The target is a transglutaminase from Betaproteobacteria.

Target sequence: MEQTLKTRFGQKPLQVFQAWRQTVAGARGLSDSARMEAINNFFNRNMAFVDDQILWGEVDYWATPLESIGKGGGDCEDFAIAKYFSLLEAGVDNAKLRLTYVKARIGGPESSVTQAHMVLTYYATPQAEPLVLDNLIGEIRPASRRPDLIPVFSFNRDGVYVPGATTASVDRLSRWKNLLQRMQQQGYYP

Starting nanobody, numbered sequentially along the chain: QVQLVESGGGLVQAGGSLRLSCAASGSFFEIVTMGWYRQAPGKQREVVATSGRGGVTVYADSVKGRFTISRDNDKNTVDLQMNNLKPEDTADYYCRAMVLGRDGYVYDYWGQGTQVTVSS

The two are predicted to dock like this:
Amino acid sequence: MEQTLKTRFGQKPLQVFQAWRQTVAGARGLSDSARMEAINNFFNRNMAFVDDQILWGEVDYWATPLESIGKGGGDCEDFAIAKYFSLLEAGVDNAKLRLTYVKARIGGPESSVTQAHMVLTYYATPQAEPLVLDNLIGEIRPASRRPDLIPVFSFNRDGVYVPGATTASVDRLSRWKNLLQRMQQQGYYP
Amino acid sequence: QVQLVESGGGLVQAGGSLRLSCAASGSFFEIVTMGWYRQAPGKQREVVATSGRGGVTVYADSVKGRFTISRDNDKNTVDLQMNNLKPEDTADYYCRAMVLGRDGYVYDYWGQGTQVTVSS
């Protein structure tokens, strides 16, 4: 990972990369709650929100955690993806984590304006109310305290979930497959 | 409500410098991100520089090494120091802030813009 970072992005992101590796390593000995706090705060503090078109020259590019750290920023998908894989590496069970597409209400409770957004959700059990890890609101909250978010669907390495599902359907999103291949090529093994 | 007020635009010769400033005023819990965007005539609005939580900055490739964004959390300002200006930097420059309101909702605010013209 470190050599790939230096080759592709130079030495400027090296301190953030090293802090990332230390944060993940330190989180291995923690509870899931403490893992989430450490990883959520790391990315919310160490990445800037930007349009991916500026960073990668493509609309809707899904960056690996290494690529997001190398560029110093990303969009909502990049934050959620980076947190997901970092939590897997820290020891959180994949079955507990989903990348969740939402419509986010912007501009208050009476606003009709929504924006496509992605968050990471954590389920202590399959039937539990999920906790939401978000780049827009730094506090980790249960879904009932996020009335601004309207879930559309979620996914993880097991597949795709419709709202309310406790089990996944098999699915092959092309961007998801491409991301997983690039992560292997970068030496990342969750 | 939050208001963003830009200042510092104007006419400058190529190779010159300008400093843009943006101040956020009003009631909010936290400013999540502040940044500068620009729109040249006939082109889409593009990000120039962004400053997130913890002072992390990202720049468009076209301005790296020439522009510096700085954020003052005590004054709720974000400044853009623009050095070695080029005619292609001519645009309307807009301040943007994504803000967490005291009601727990996210708000997306834009300033009215300030014109920068770089003559050759």
């Amino acid at each position: 990972m470190e050599q790939t970072l230096k080759t592709r992005f130079g030495q400027k992101p090296l301190q953030v990369f090293q802090a990332w590796r230390q944060t993940v390593a330190g989180a291995r000995g923690l509870s899931d709650s403490a893992r989430m706090e450490a990883i959520n705060n790391f990315f919310n503090r160490n990445m800037a929100f930007v349009d991916d078109q500026i960073l990668w020259g493509e609309v809707d590019y899904w960056a690996t955690p290494l690529e997001s750290i190398g560029k110093g920023g990303g969009d909502c998908e990049d934050f959620a993806i980076a947190k997901y894989f970092s939590l897997l590496e820290a020891g959180v069970d994949n079955a507990k984590l989903r990348l969740t597409y939402v419509k986010a209400r912007i501009g208050g409770p009476e606003s009709s304006v929504t924006q496509a957004h992605m968050v990471l959700t954590y389920y202590a059990t399959p039937q539990a109310e999920p906790l939401v890890l978000d780049n827009l609101i730094g506090e980790i909250r249960p879904a009932s305290r996020r009335p601004d978010l309207i879930p559309v669907f979620s996914f993880n390495r097991d597949g795709v979930y419709v709202p309310g599902a406790t089990t996944a359907s098999v699915d092959r999103l092309s961007r998801w497959k491409n991301l997983l291949q690039r992560m292997q090529q970068q030496g990342y093994y969750p | 409500q939050v208001q963003l007020v830009e200042s510092g635009g104007g006419l400058v010769q190529a190779g010159g410098s300008l400093r843009l400033s943006c101040a956020a005023s009003g009631s909010f819990f936290e400013i999540v991100t502040m940044g500068w965007y620009r729109q040249a005539p006939g082109k889409q609005r593009e990000v120039v520089a962004t400053s997130g939580r913890g002072g992390v900055t990202v720049y468009a490739d076209s301005v790296k090494g020439r522009f510096t964004i700085s954020r003052d959390n005590d004054k709720n300002t974000v400044d853009l120091q623009m050095n070695n200006l080029k005619p292609e930097d001519t645009a309307d420059y807009y301040c943007r802030a994504m803000v967490l309101g005291r009601d727990g909702y996210v708000y997306d605010y834009w300033g009215q813009g300030t014109q920068v013209t770089v003559s050759s």

All structures and effects on binding described here are computed predictions, and none has been tested by experiment.

What happens on changing the binder's valine 58 to serine, in CDR2?

Result: Predicted affinity decreases. Val58 rests against the target's Ala48, Val50 and Gly72, whereas serine only grazes the area. A small polar side chain probably covers this largely nonpolar patch less well. The starting design remains the parent sequence, on which variants are built until one improves on it.

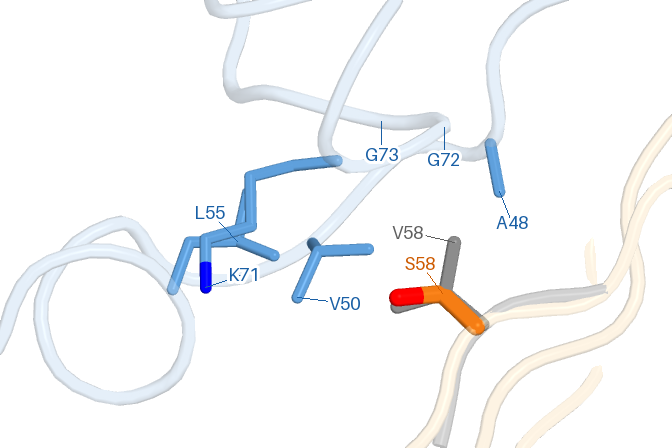
Valine 58 to serine near target Ala48, Val50 and Gly72, with the old side chain in gray, the new one in orange and target residues in blue. Dashes in these pictures mark polar contacts in a single prediction; the discussion ignores those that don't recur across predictions.

In CDR3, what follows from tyrosine 105 to alanine together with tyrosine 107 to serine?

Result: The predicted effect is strongly negative. In the parent sequence, Tyr105 lies against target Gly108, Pro109 and Asp148, and Tyr107 against target Gly107 and Gly108. The variant cannot be placed reliably. Losing both rings may leave this target loop uncovered, but their shares cannot be separated.

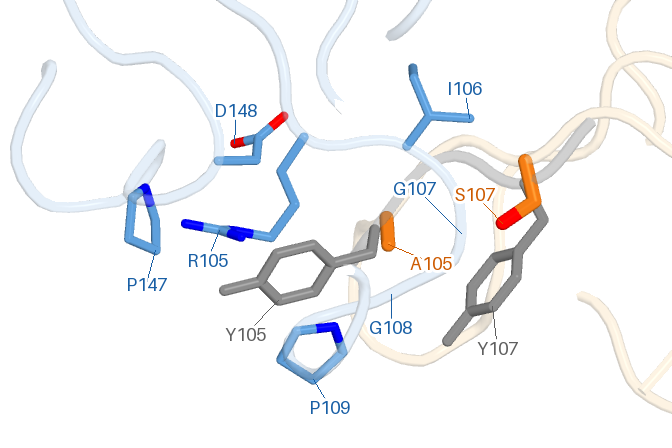
Tyrosine 105 to alanine and tyrosine 107 to serine, beside target Gly107, Gly108 and Pro109.

How does valine 56 to proline in CDR2 fare alongside tyrosine 105 to valine?

Result: Predicted affinity is essentially unchanged, so the parent sequence stays. Pro56 keeps valine's contacts with target Asn46 and Met47 and adds Arg45 and Ala48. Val105 meets target Gly107 and Gly108 but misses Pro109 and Asp148. Gains and losses may cancel.

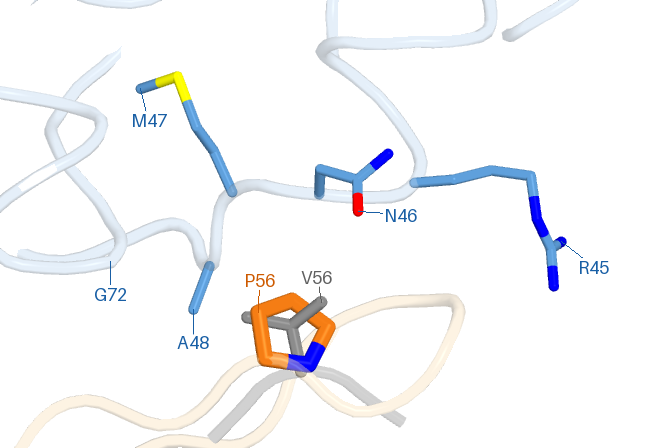
Valine 56 to proline, with target Arg45, Asn46, Met47 and Ala48.

What about arginine 53 to valine in CDR2, paired with tyrosine 107 to threonine?

Result: Predicted affinity decreases sharply. The pair removes the Arg53 side chain, which hydrogen-bonds to the backbone of target Asn135 and Leu136, as well as the binder's Tyr107 ring. No dependable complex emerges, and either loss could be responsible.

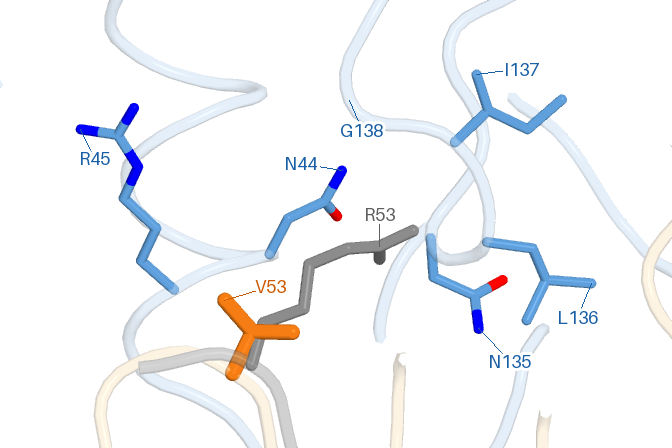
Arginine 53 to valine, near target Asn135 and Leu136.

What comes of glycine 52 to isoleucine in CDR2, with aspartate 108 to isoleucine in CDR3?

Result: The pair is predicted to diminish binding. Ile52 settles against target Ala48 and Ile108 against target Ile106, where the original residues hardly reach. However, binder Arg53 loses its hydrogen bond to target Leu136, and binder Val106 loses contact with target Ile106. The new packing seems to cost more than it gains.

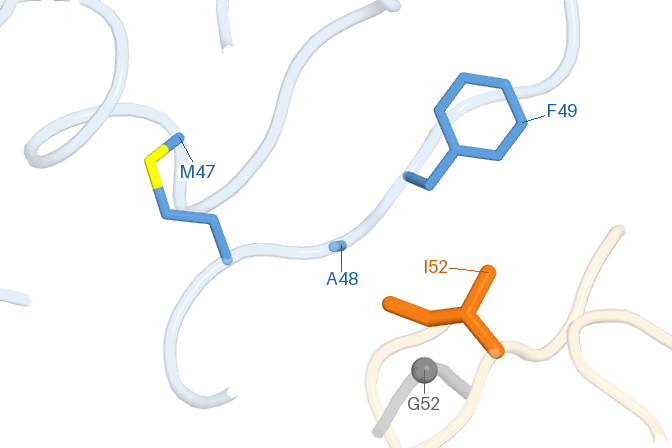
Glycine 52 to isoleucine, beside target Met47, Ala48 and Phe49.

How does the design respond to valine 106 to isoleucine, in CDR3?

Result: The predicted effect is neutral, and valine stays. Both residues nestle against target Ile106, Leu136 and Ile137 and form a backbone-to-backbone hydrogen bond with target Gly107. The extra carbon fits but finds no new partner.

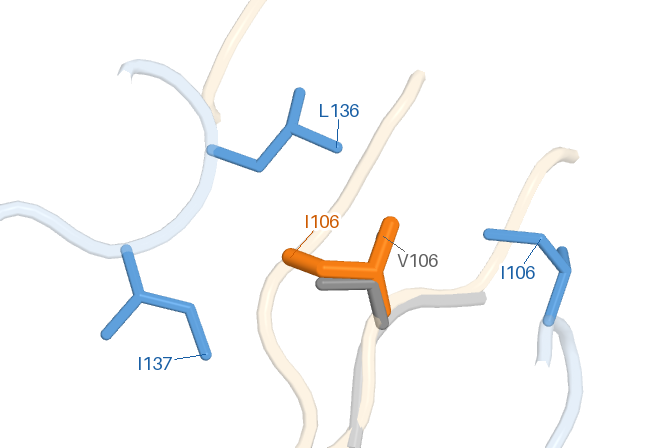
Valine 106 to isoleucine, among target Ile106, Leu136 and Ile137.

What does glycine 52 to isoleucine do by itself?

Result: Predicted affinity decreases greatly. Gly52 makes only faint contact with target Ala48, and the variant has no reliable bound arrangement. Bulk here may disturb the loop carrying binder Arg53. The milder loss of the earlier pair suggests that binder Ile108 partly compensates in that setting.

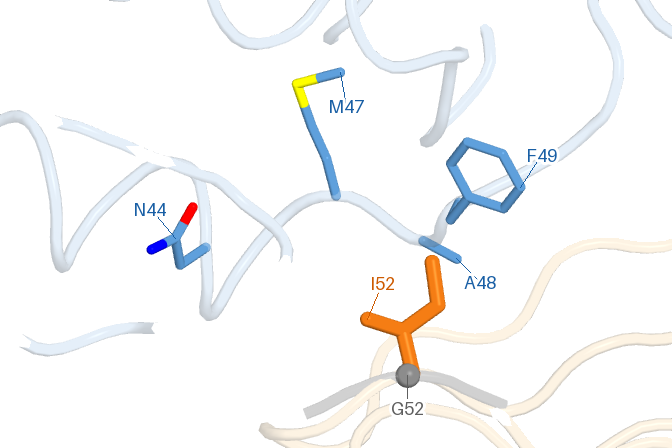
Glycine 52 to isoleucine, overlaid on the parent's pose near target Met47, Ala48 and Phe49.

What is the effect of arginine 53 to phenylalanine?

Result: It is predicted to diminish binding severely. The complex becomes too uncertain to interpret, but a phenyl ring cannot donate arginine's hydrogen bonds to the backbone of target Asn135 and Leu136, a plausible cause.

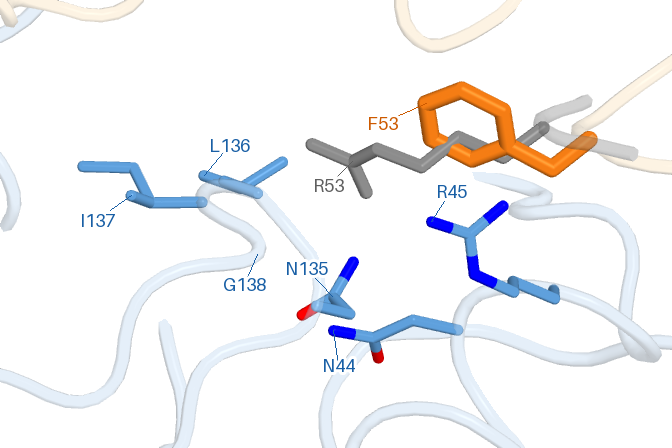
Arginine 53 to phenylalanine, with target Asn135, Leu136 and Ile137.

And arginine 53 to lysine?

Result: The predicted effect is negative. Lysine keeps the positive charge but loses the backbone hydrogen bonds, merely brushing target Asn44, Arg45 and Gly138. Charge alone appears insufficient without the reach and geometry of arginine's guanidinium group.

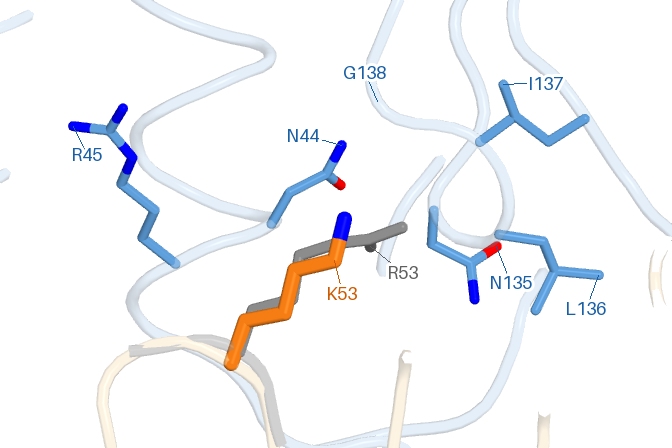
Arginine 53 to lysine, near target Asn44, Arg45, Asn135 and Leu136.

Where does glycine 52 to asparagine lead when combined with leucine 100 to isoleucine in CDR3?

Result: There is a large decrease in predicted affinity. Leu100 in the parent sequence leans on target Ile137, while the variant yields no trustworthy placement. This fits a preference for glycine at binder position 52, although the altered branching at 100 could also contribute.

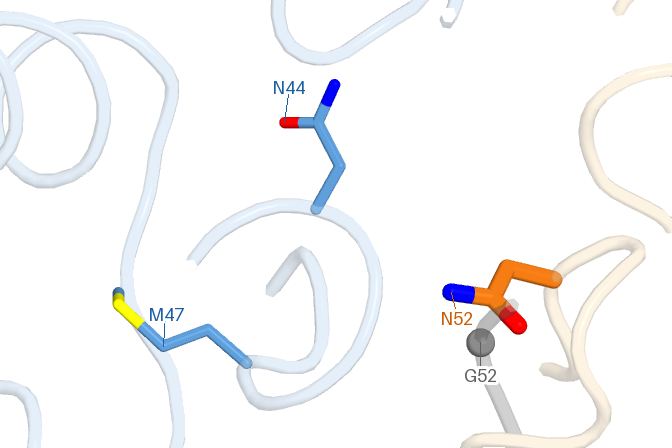
Glycine 52 to asparagine, beside target Asn44 and Met47.

How about tyrosine 105 to alanine with aspartate 108 to leucine?

Result: The predicted effect is again strongly negative. Alanine removes the ring covering target Gly108, Pro109 and Asp148, and leucine replaces a residue that only skims target Ile106. No convincing complex is modeled. Both variants with Ala105 fare badly, but neither isolates that substitution.

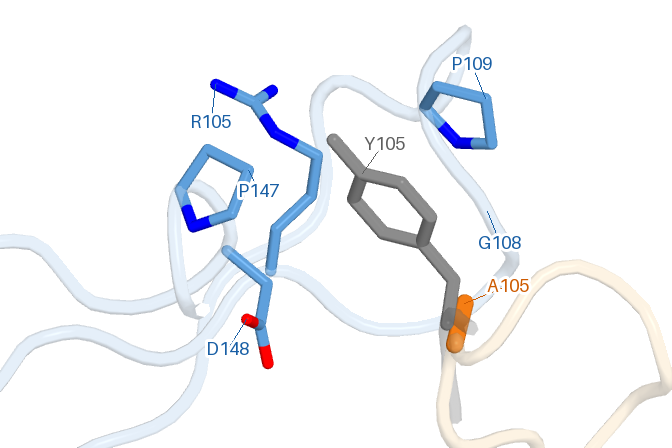
Tyrosine 105 to alanine, near target Gly108, Pro109 and Asp148.

What happens with glycine 104 to aspartate, in CDR3?

Result: Predicted affinity increases. Glycine scarcely reaches target Ile137 and Arg141, whereas aspartate lies against Arg141 and forms a salt bridge with it. Binder Tyr105 also gains contact with target Arg105. Pairing opposite charges probably drives the gain, and this variant becomes the parent sequence.

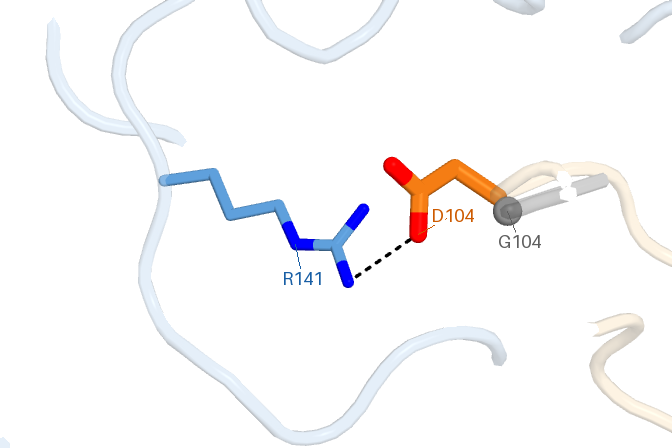
Glycine 104 to aspartate, with target Arg141.

What does tyrosine 105 to tryptophan do next door?

Result: The substitution is predicted to boost binding and is carried forward. Both rings touch target Arg105, Gly108, Pro109, Pro147 and Asp148, so no new partner explains the difference. The broader indole may simply cover this glycine- and proline-rich surface more fully.

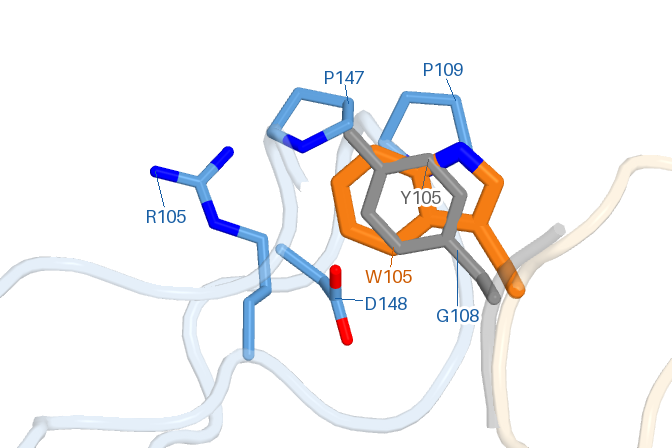
Tyrosine 105 to tryptophan, among target Arg105, Gly108, Pro109, Pro147 and Asp148.

In CDR2, what follows from glycine 55 to aspartate plus valine 56 to alanine?

Result: The predicted effect is positive, and both substitutions join the parent sequence. Gly55 has no consistent partner, while Asp55 lightly touches target Arg45, perhaps with some charge attraction. Ala56 retains target Asn46 and Met47 and adds Ala48. Elsewhere, binder Val47 gains contact with target Val50, and binder Val58 with target Leu55. The binder may seat more closely, though neither substitution can be credited alone.

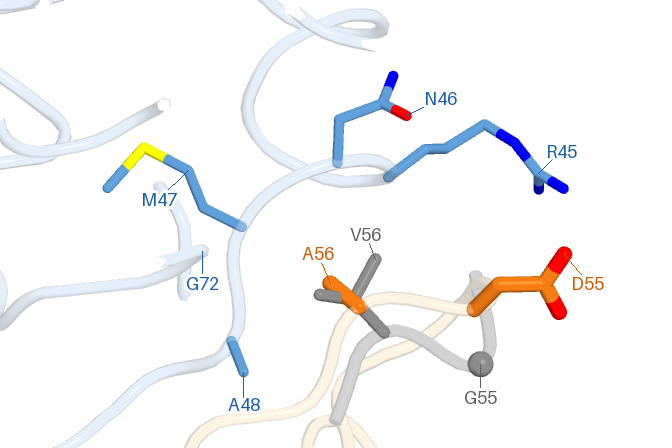
Glycine 55 to aspartate and valine 56 to alanine, near target Arg45, Asn46, Met47 and Ala48.

How does methionine 98 to serine, in CDR3, turn out?

Result: Predicted affinity decreases. Methionine reaches target Phe49 and Leu136, but serine makes no lasting contact, and Val32 in the binder's CDR1 also loses its hold on Leu136. These hydrophobic residues appear to need a longer nonpolar partner.

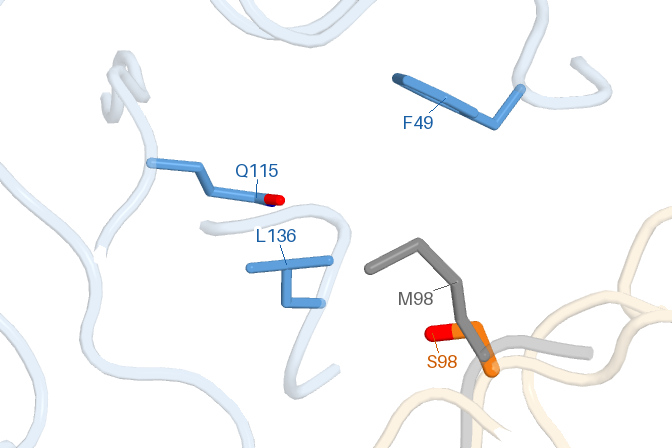
Methionine 98 to serine, with target Phe49, Gln115 and Leu136.

What about threonine 57 to tryptophan in CDR2, together with aspartate 108 to methionine?

Result: This variant is predicted to diminish binding. Like the residues they replace, both stay marginal: Trp57 grazes target Ala48 and Gly72, and Met108 grazes target Asp51 and Ile106. Binder Lys64 is no longer close to the like-charged target Lys71, which should if anything help, so the contacts leave the loss unexplained.

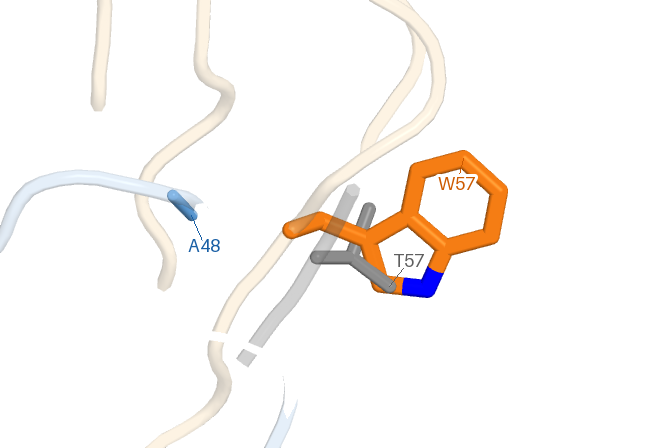
Threonine 57 to tryptophan, beside target Ala48.

What is the outcome of arginine 53 to tyrosine?

Result: Predicted affinity decreases steeply. Tyrosine only brushes target Asn44, and its hydroxyl does not replace the hydrogen bonds to target Asn135 and Leu136. Binder Met98 also loses target Phe49. Added packing between binder Asp104 and target Arg141 evidently does not compensate.

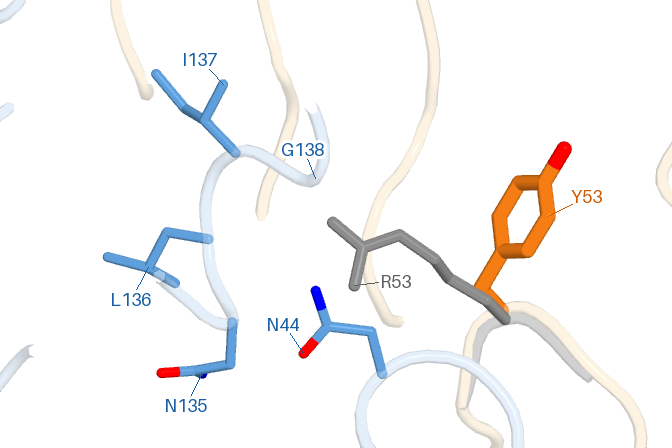
Arginine 53 to tyrosine, near target Asn44, Asn135 and Leu136.

How does tryptophan 105 to methionine compare?

Result: The predicted effect is negative. Methionine keeps target Gly108, Pro109 and Asp148 but gives up Arg105 and Pro147, and binder Val58 loses target Leu55. A narrow, flexible chain probably cannot span what the flat ring covers.

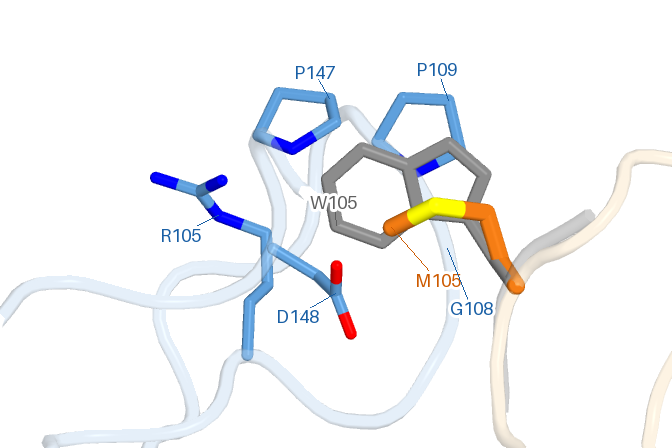
Tryptophan 105 to methionine, with target Arg105, Pro109, Pro147 and Asp148.

The best design overall carries glycine 55 to aspartate, valine 56 to alanine, glycine 104 to aspartate and tyrosine 105 to tryptophan. Its predicted affinity is far above that of the starting nanobody, and its interface is modeled with confidence.

Final sequence: QVQLVESGGGLVQAGGSLRLSCAASGSFFEIVTMGWYRQAPGKQREVVATSGRGDATVYADSVKGRFTISRDNDKNTVDLQMNNLKPEDTADYYCRAMVLGRDDWVYDYWGQGTQVTVSS

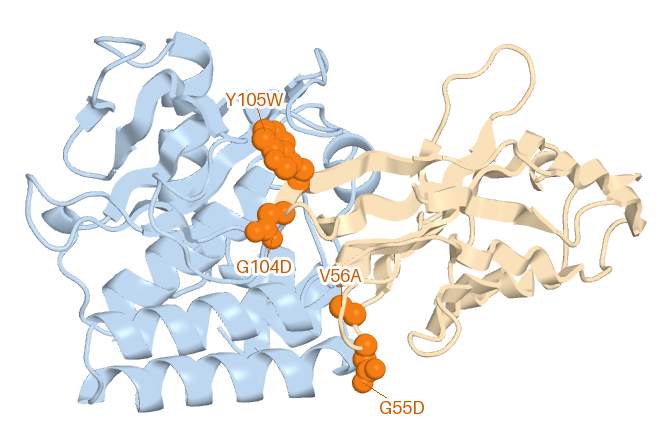
The whole final complex, with the target in pale blue, the binder in pale orange and the side chains that differ from the start as orange spheres.

Against this target, the predictions favor two polar anchors on the binder: arginine at 53, hydrogen-bonded to the backbone of target Asn135 and Leu136, and aspartate at 104, paired with target Arg141. They also favor a broad aromatic at 105, preferably tryptophan, over the target surface around Pro109 and Pro147.

Nonpolar side chains fill in around these. Binder Met98, Leu100 and Val106 cover target Phe49, Ile106, Leu136 and Ile137, with isoleucine equally acceptable at binder position 106, while binder Tyr107 lies along the target's glycine-rich loop. In CDR2, the models prefer valine at 58 against target Val50 and Leu55, and aspartate at 55 together with alanine at 56.

The predictions argue against replacing the binder's Arg53, even with lysine, adding bulk at its Gly52, or trading Val58 or Met98 for serine. Alanine at 105 and large nonpolar residues at 57 or 108 also warrant caution, although they appear only in paired substitutions. New contacts seem to help most when they leave the existing hydrogen bonds and hydrophobic packing intact.